# Substitutions in a nanobody against a glycosyltransferase family 2 protein from Phocaeicola coprocola

Target sequence: MKLSIIVPMCNSEKYIRTCLDSLVKQDLCIDDYEIIIINYGSSDNSEEIVKEYMKQYPQILLYSQENGGQSKARNKGISLARGQYVCLVHSPYN

Starting nanobody, numbered sequentially along its chain: QVQLQESGGGLVQAGDSLRLSCAASGRISSTNPMGWFRQAPGKEREFVAASGYKTYYADSVKGRFTISRNNAKNTVYLQMNSLKPEDTAVYYCVASDYTIYGRGYRPSDFPYWGQGTQVTVSS

Computed backbone of the complex, before any changes:
């Protein structure tokens, strides 16, 4: 595992498709990277959109928790990361 | 903060059965995984079984072990049938306070761990 991409997500239904489309185009083998989505209390379609992508992209992992703020979600994603390198991504619709 | 208490470990002979129990000090959502890892002497902790969004078993225990839950009692059970000497280990109850979707469970996926209960299977 070379790269872990951490995506804190809350109420991002307008952004998350574009974000995931970009992230799944990595020039890496599927076993060399992971996309860790931390959903923290979305009330829109964000979670369902991610689940749809997970059917096609097994490198996407989804963790759902209560809303404790973006910093807690980011820290959770970092604690779950297995990559040699960690990249943090922010949604513009938070 | 969730505390986990295992029970039901012991010494048995190969072919015997044991049932492990683990009670949580607080409510665990039915979709948040509760389950078991084990550690044999000199080995890494390995996944055994978990019940949450989906139920998963390690290949080494499929068909022999059955996980079940009583969500009203915040308790998870591991029925271990046809025990083998290689099942000898400390069995740790684990739980999470979030729903996990995706492939496999790792030790880092679980913020809560019990003290462990010893299971010894003699030949």
């Amino acid at each position: 595992m070379k790269l872990s991409i951490i995506v804190p997500m809350c109420n991002s239904e307008k952004y998350i498709r574009t974000c995931l489309d970009s992230l799944v185009k990595q020039d890496l083998c599927i076993d060399d990277y992971e996309i860790i989505i931390i959903n923290y209390g979305s009330s829109d379609n964000s979670e369902e959109i991610v689940k749809e992508y997970m059917k096609q992209y097994p490198q996407i992992l989804l963790y759902s928790q209560e809303n404790g703020g973006q910093s807690k979600a980011r820290n959770k994603g970092i604690s779950l990361a297995r990559g040699q390198y960690v990249c943090l991504v922010h949604s513009p619709y938070n | 903060q969730v505390q986990l208490q295992e029970s039901g470990g012991g010494l048995v002979q190969a072919g015997d059965s044991l049932r492990l129990s683990c009670a949580a000090s607080g409510r665990i959502s039915s979709t948040n995984p509760m389950g078991w890892f084990r550690q044999a002497p000199g080995k890494e902790r390995e996944f055994v079984a978990a019940s949450g969004y989906k139920t998963y078993y390690a290949d080494s225990v499929k068909g022999r072990f059955t996980i079940s839950r009583n969500n009203a009692k915040n308790t998870v059970y591991l029925q271990m049938n046809s025990l083998k000497p290689e099942d000898t280990a400390v069995y740790y109850c684990v739980a999470s306070d979030y729903t996990i979707y995706g492939r496999g469970y790792r030790p880092s996926d679980f913020p809560y761990w019990g003290q462990g209960t010893q299971v010894t299977v003699s030949s």

Every structure and every verdict on binding here was computed rather than measured.

## Y56E and P111A

The first mutant changed the binder's Tyr56, in CDR2, and Pro111, in CDR3. The starting design could not be placed reliably on the target, so neither residue had known contacts. The double mutant was predicted to be better able to bind and became the parent, the design on which further substitutions were made. Neither Glu56 nor Ala111 touched the target consistently, so the contacts did not explain the gain.

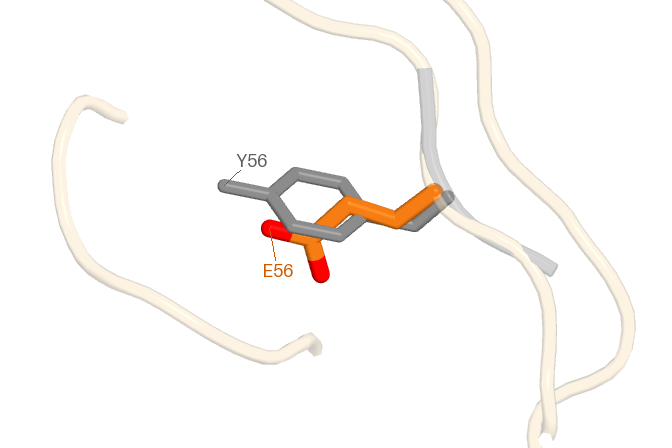
Y56E, with the old side chain in gray and the new in orange; target residues, blue in the close-ups, are too distant to be drawn here. Here and below, any dashes link polar atoms that lie close in one sampled model; only those that persist from model to model count as bonds in the text.

## D97R and S108T

In CDR3, Asp97 grazed the target's Lys76, while Ser108 brushed its Leu80 and Arg82. The binder bearing D97R and S108T was predicted to engage the target far less tightly than the parent. No dependable binding mode remained. Arginine may have been repelled by Lys76, although the substitutions were not tested separately.

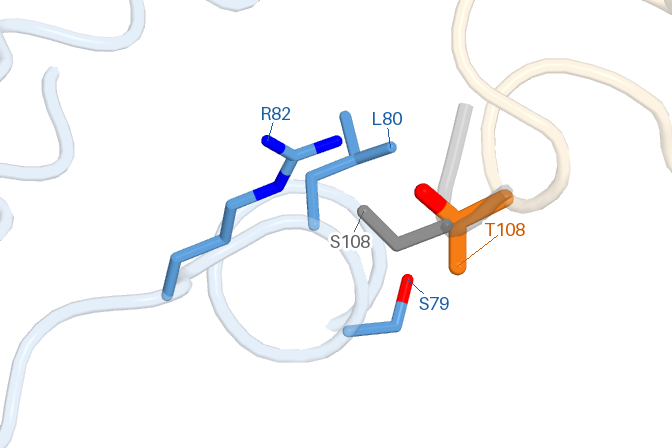
S108T beside the target's Ser79, Leu80 and Arg82.

## Y98R and I100Y

Tyr98 of CDR3 rested against the target's Tyr63, Gln65 and Lys76, and Ile100 also leaned on Tyr63. Given Y98R and I100Y, the binder was expected to bind far worse. Its position on the target became uncertain. Either a positive charge near Lys76 or added bulk beside Tyr63 could have been responsible.

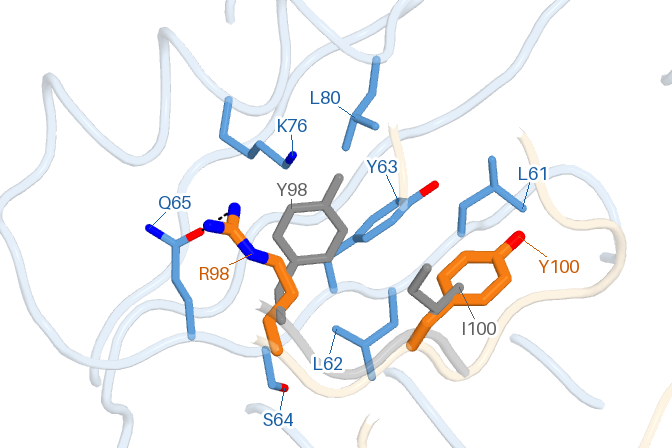
Y98R and I100Y with target residues including Tyr63, Gln65 and Lys76.

## D109Y

Asp109 of CDR3 lay against the target's Tyr63 and hydrogen-bonded to it. Once D109Y was made, the predicted interaction was severely undermined. The mutant had no well-defined placement, suggesting that a large neutral ring was a poor replacement for a carboxylate, which is a strong hydrogen-bond acceptor.

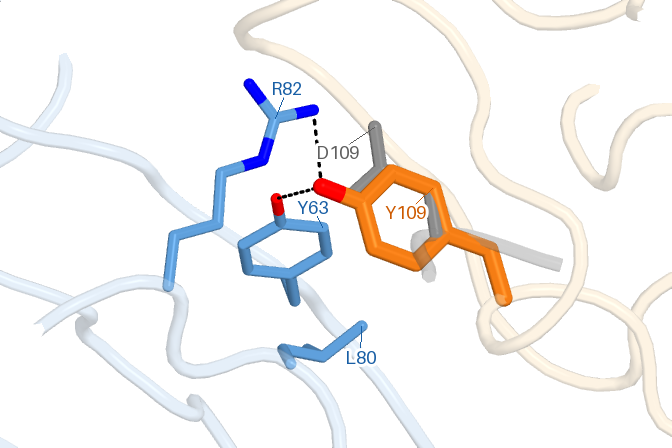
D109Y near the target's Tyr63, Leu80 and Arg82.

## Y98E

This substitution put an acid in place of the binder's Tyr98, the ring contacting the target's Tyr63, Gln65 and Lys76. Binding was predicted to be weaker than in the parent. The mutant could not be positioned with confidence. Although glutamate might in principle pair with Lys76, the site seemed to need a nonpolar surface more than a complementary charge.

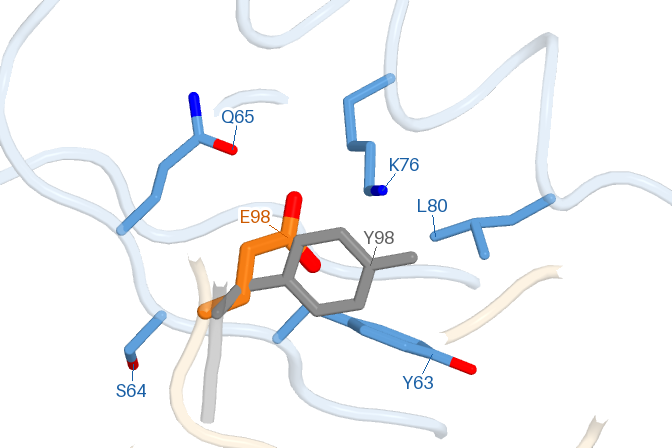
Y98E near the target's Tyr63, Gln65, Lys76 and Leu80.

## D109E

Here the binder's Asp109, hydrogen-bonded to the target's Tyr63, was lengthened by one methylene group. The D109E mutant was predicted to be better able to bind and became the new parent. Glu109 kept the bond and the contact with Tyr63 and also reached Leu80. Elsewhere, the binder's Tyr101 gained a hydrogen bond to the target's Glu47 and a contact with Ser64. The longer acid probably let the loop settle more comfortably.

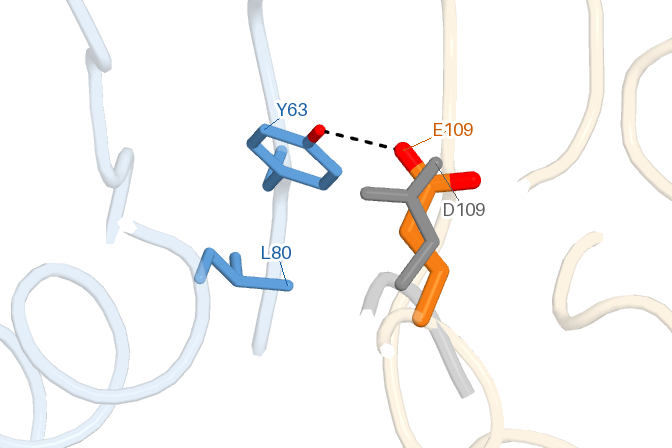
D109E with the target's Tyr63 and Leu80.

## Y101N and R106K

Tyr101 of CDR3 lay across the target's Glu47, Lys51, Leu62 and Ser64, hydrogen-bonding to Glu47 and, backbone to backbone, to Leu62. Arg106, in the same loop, formed a salt bridge with the target's Glu34 and hydrogen bonds to Tyr63 and the Leu80 backbone, while touching the like-charged Arg82.

The binder bearing Y101N and R106K was predicted to engage the target far less tightly than the parent, and no reliable arrangement emerged. Asparagine lacks the ring's broad surface, and lysine cannot reproduce arginine's spread of hydrogen-bond donors. Either loss may have mattered.

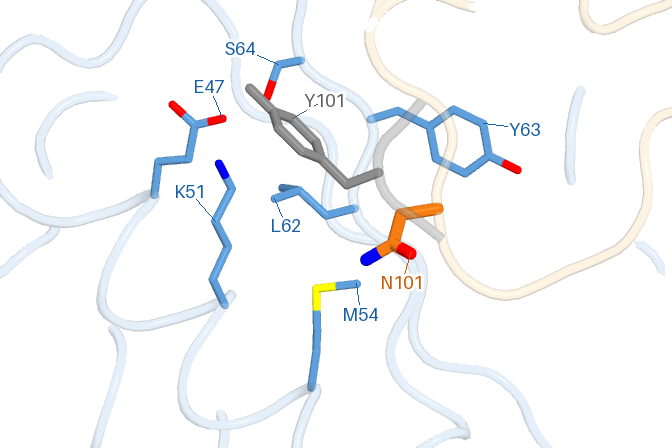
Y101N near the target's Glu47, Lys51, Leu62 and Ser64.

## T99I

Thr99 of CDR3 made a main-chain hydrogen bond to the backbone of the target's Ser64. With T99I, the binder was expected to bind about as well as before, and the parent was retained. Ile99 preserved the bond and added contact with Ser64. Threonine's hydroxyl thus appeared dispensable, as suits an interaction made through the backbone.

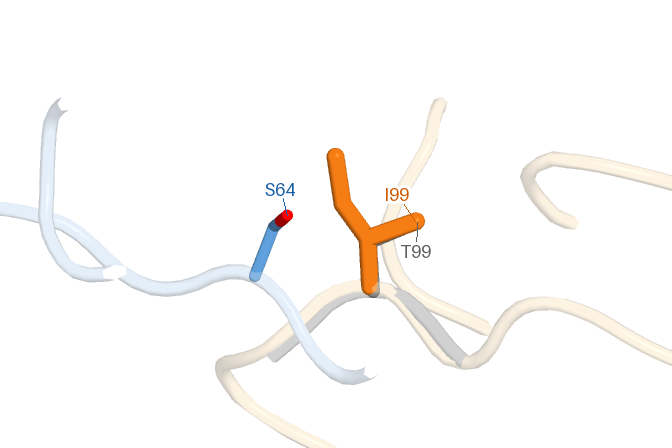
T99I beside the target's Ser64.

## Y98L

In the current parent, the binder's Tyr98 touched the target's Tyr63, Gln65, Lys76 and Leu80. Once Y98L was made, the predicted interaction was greatly strengthened, and this mutant became the parent. Leu98 kept all these neighbors, while the binder's Tyr101 gained contact with Tyr63. A smaller hydrophobic side chain probably fitted better between the target's strand and helix, allowing the loop to sit closer.

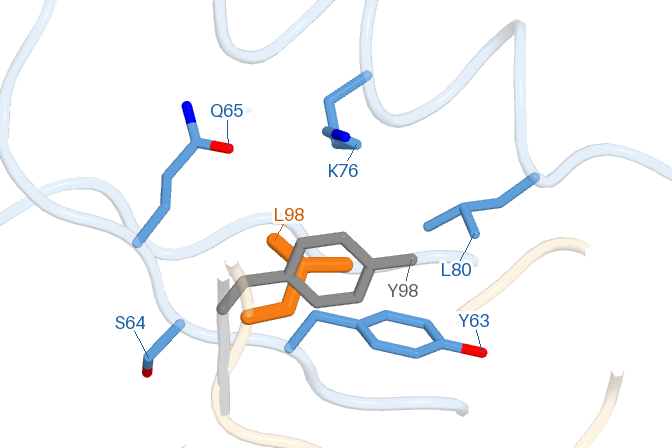
Y98L among the target's Tyr63, Gln65, Lys76 and Leu80.

## L98P

Proline next replaced the binder's Leu98, which nestled among the target's Tyr63, Gln65, Lys76 and Leu80. Predicted binding was far weaker than in the parent. The mutant found no convincing position. Proline has little reach and constrains the backbone, so it may have both vacated the site and distorted the neighboring link to the target's Ser64.

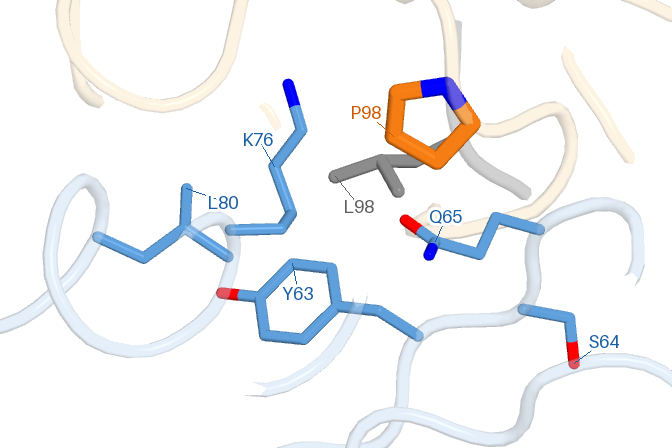
L98P laid onto the parent's pose, near the target's Tyr63, Gln65, Lys76 and Leu80.

## Y101Q

The binder's Tyr101 now covered the target's Glu47, Lys51, Leu62, Tyr63 and Ser64, still hydrogen-bonding to Glu47 and the Leu62 backbone. The Y101Q mutant was predicted to be less able to bind. Gln101 kept both bonds and added one to Lys51, but of the ring's close packing only that with Leu62 survived. Polar bonds apparently could not make up for the lost surface.

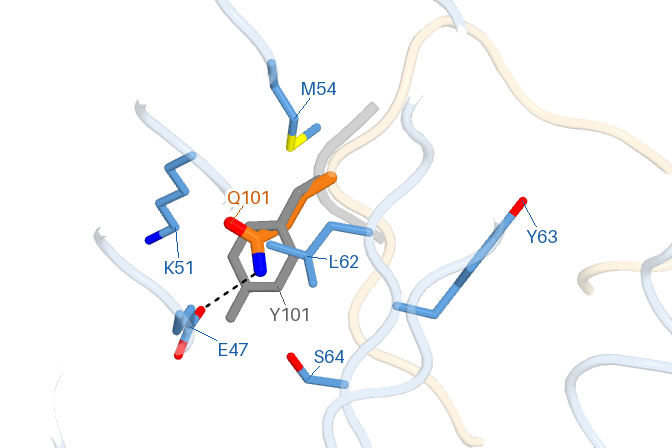
Y101Q near the target's Glu47, Lys51, Leu62, Tyr63 and Ser64.

## Y101F

This substitution removed only the hydroxyl of the binder's Tyr101, its hydrogen-bonding partner for the target's Glu47. The binder bearing Y101F was predicted to engage the target about as tightly as the parent, which stayed in place. Phe101 lost that bond but retained all the ring contacts and the backbone bond to Leu62. Together with Y101Q, this suggested that the ring mattered more than the hydroxyl.

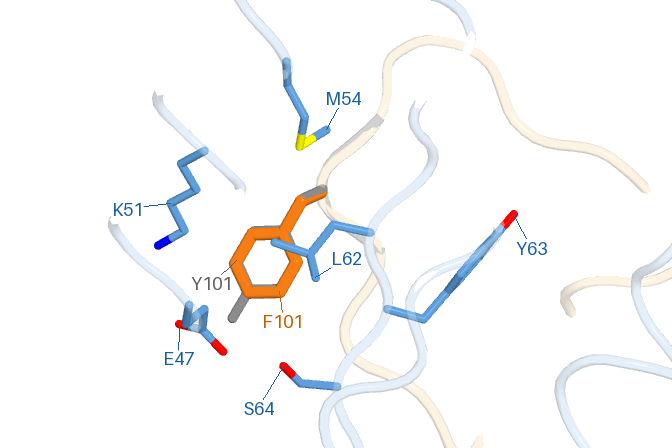
Y101F near the target's Glu47, Lys51, Leu62, Tyr63 and Ser64.

## L98R

Arginine was introduced alone at the binder's position 98, where leucine contacted the target's Tyr63, Gln65, Lys76 and Leu80. Given L98R, the binder was expected to bind far worse. No stable placement was found. A long, positive side chain probably suited neither the nonpolar contacts nor the nearby Lys76, consistent with the earlier double mutant containing Arg98.

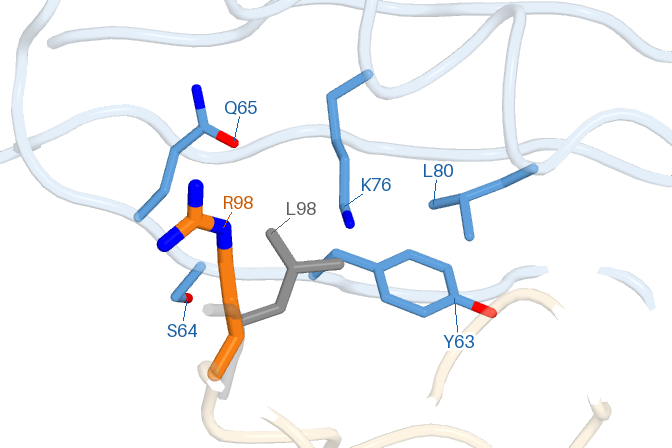
L98R among the target's Tyr63, Gln65, Lys76 and Leu80.

## T99L

The binder's Thr99, bonded through its backbone to the target's Ser64, was changed to leucine. Once T99L was made, the predicted interaction was weakened. Leu99 kept the bond and lay against Ser64, but the binder's Tyr101 lost contact with Tyr63 and Ser64. Threonine and isoleucine both branch at the beta carbon, which favors an extended backbone; leucine does not, and may have supported the loop's shape less well.

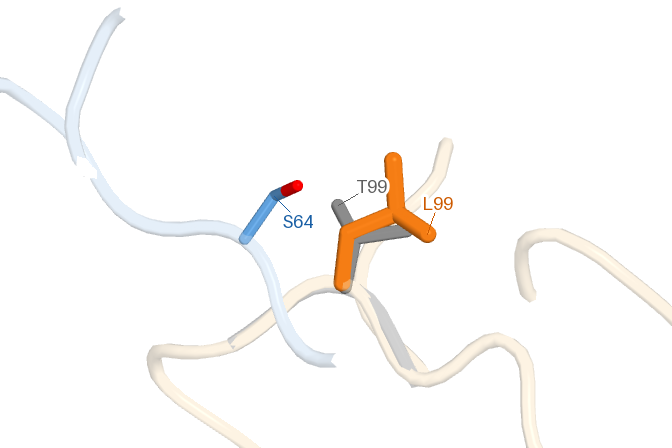
T99L beside the target's Ser64.

## I100Q and S108E

The binder's Ile100 rested on the target's Tyr63, and Ser108 lay at the fringe of Ser79 and Leu80. With I100Q and S108E, predicted binding was weaker than in the parent. Gln100 still touched Tyr63, and Glu108 formed a salt bridge with the target's Arg82. However, Tyr63 lost its contact with the binder's Tyr101 and its hydrogen bond with Arg106. These losses seemed to outweigh the new bridge, though neither substitution could be singled out.

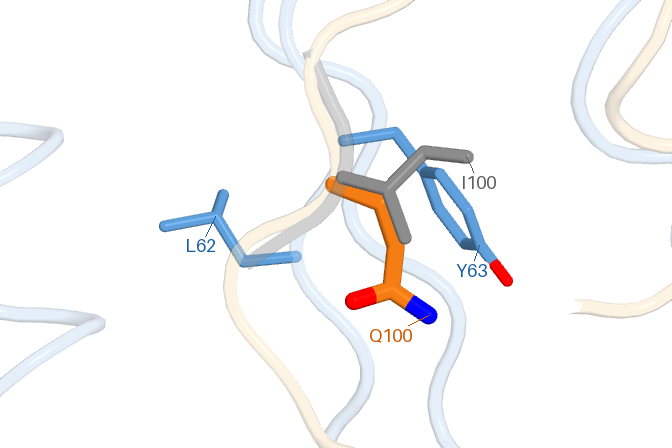
I100Q beside the target's Leu62 and Tyr63.

## E109Y

The binder's Glu109 touched and hydrogen-bonded to the target's Tyr63. The E109Y mutant was predicted to be far less able to bind. Tyr109 maintained both interactions and reached Leu80, but the binder's Leu98 lost Leu80, Tyr101 lost Tyr63, and Arg106 lost its salt bridge with Glu34. As may also have happened with D109Y, the bulky ring probably displaced its neighbors.

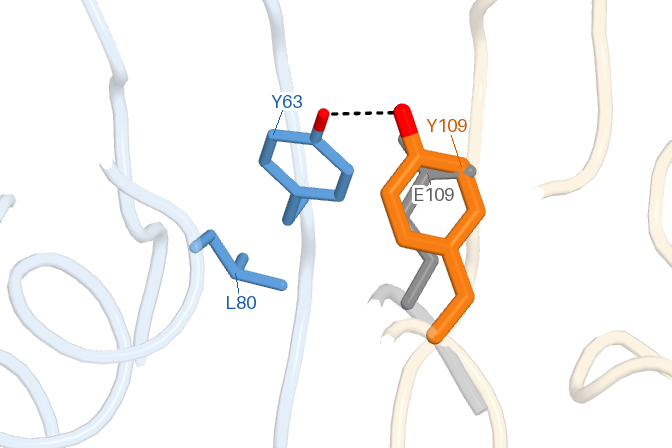
E109Y with the target's Tyr63 and Leu80.

## D97G and L98F

In this parent, the binder's Asp97 formed a salt bridge with the target's Lys76, and Leu98 contacted Tyr63, Gln65, Lys76 and Leu80. The binder bearing D97G and L98F was predicted to engage the target far less tightly. Gly97 made no lasting contact, Phe98 missed Gln65, and the binder's Tyr101 lost Tyr63. The missing salt bridge, glycine's flexibility and the return of a ring at 98 could each have contributed.

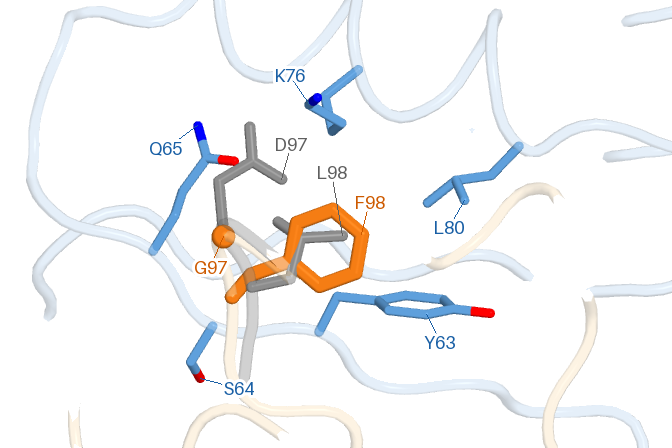
L98F and D97G near the target's Tyr63, Gln65, Lys76 and Leu80.

## The resulting design

The best design carried Y56E, P111A, D109E and Y98L. It was predicted to bind far better than the starting nanobody, through a confidently modelled interface made by CDR3.

Its sequence: QVQLQESGGGLVQAGDSLRLSCAASGRISSTNPMGWFRQAPGKEREFVAASGYKTEYADSVKGRFTISRNNAKNTVYLQMNSLKPEDTAVYYCVASDLTIYGRGYRPSEFAYWGQGTQVTVSS

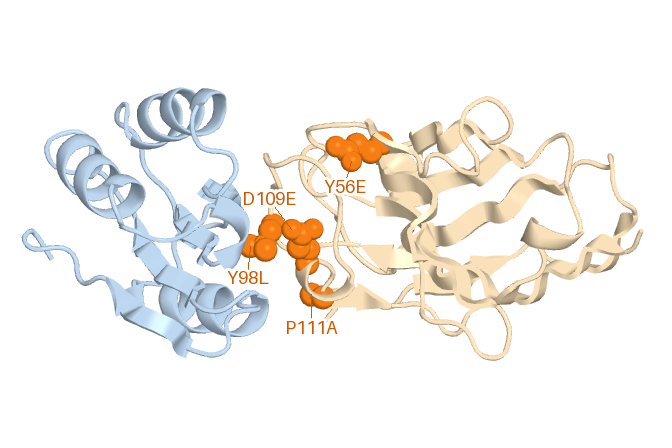
The whole final complex, with the target in pale blue, the binder in pale orange and the side chains that differ from the start as orange spheres.

## What the target wants from a binder

The predictions favored a loop that made backbone hydrogen bonds to the target's strand at Leu62 and Ser64 and surrounded Tyr63 with side chains.

At binder position 98, they favored leucine, a compact hydrophobic residue set among the target's Tyr63, Gln65, Lys76 and Leu80. Position 101 preferred an aromatic ring, tyrosine or phenylalanine, spanning the strand and the helical Glu47 and Lys51. Position 109 favored an acid bonded to Tyr63, with glutamate ahead of aspartate, and position 99 accepted beta-branched threonine or isoleucine.

The best design also kept Asp97 paired with the target's Lys76, Ile100 against Tyr63, and Arg106 linking Glu34, Tyr63 and the Leu80 backbone. Every mutant altering these binder residues scored lower, but each carried a second substitution, so their individual importance remained uncertain.

The predictions disfavored charge or proline at binder position 98, leucine at 99, glutamine at 101 and tyrosine at 109. An added hydrogen bond or salt bridge brought no predicted gain when it came at the cost of contacts around the target's Tyr63.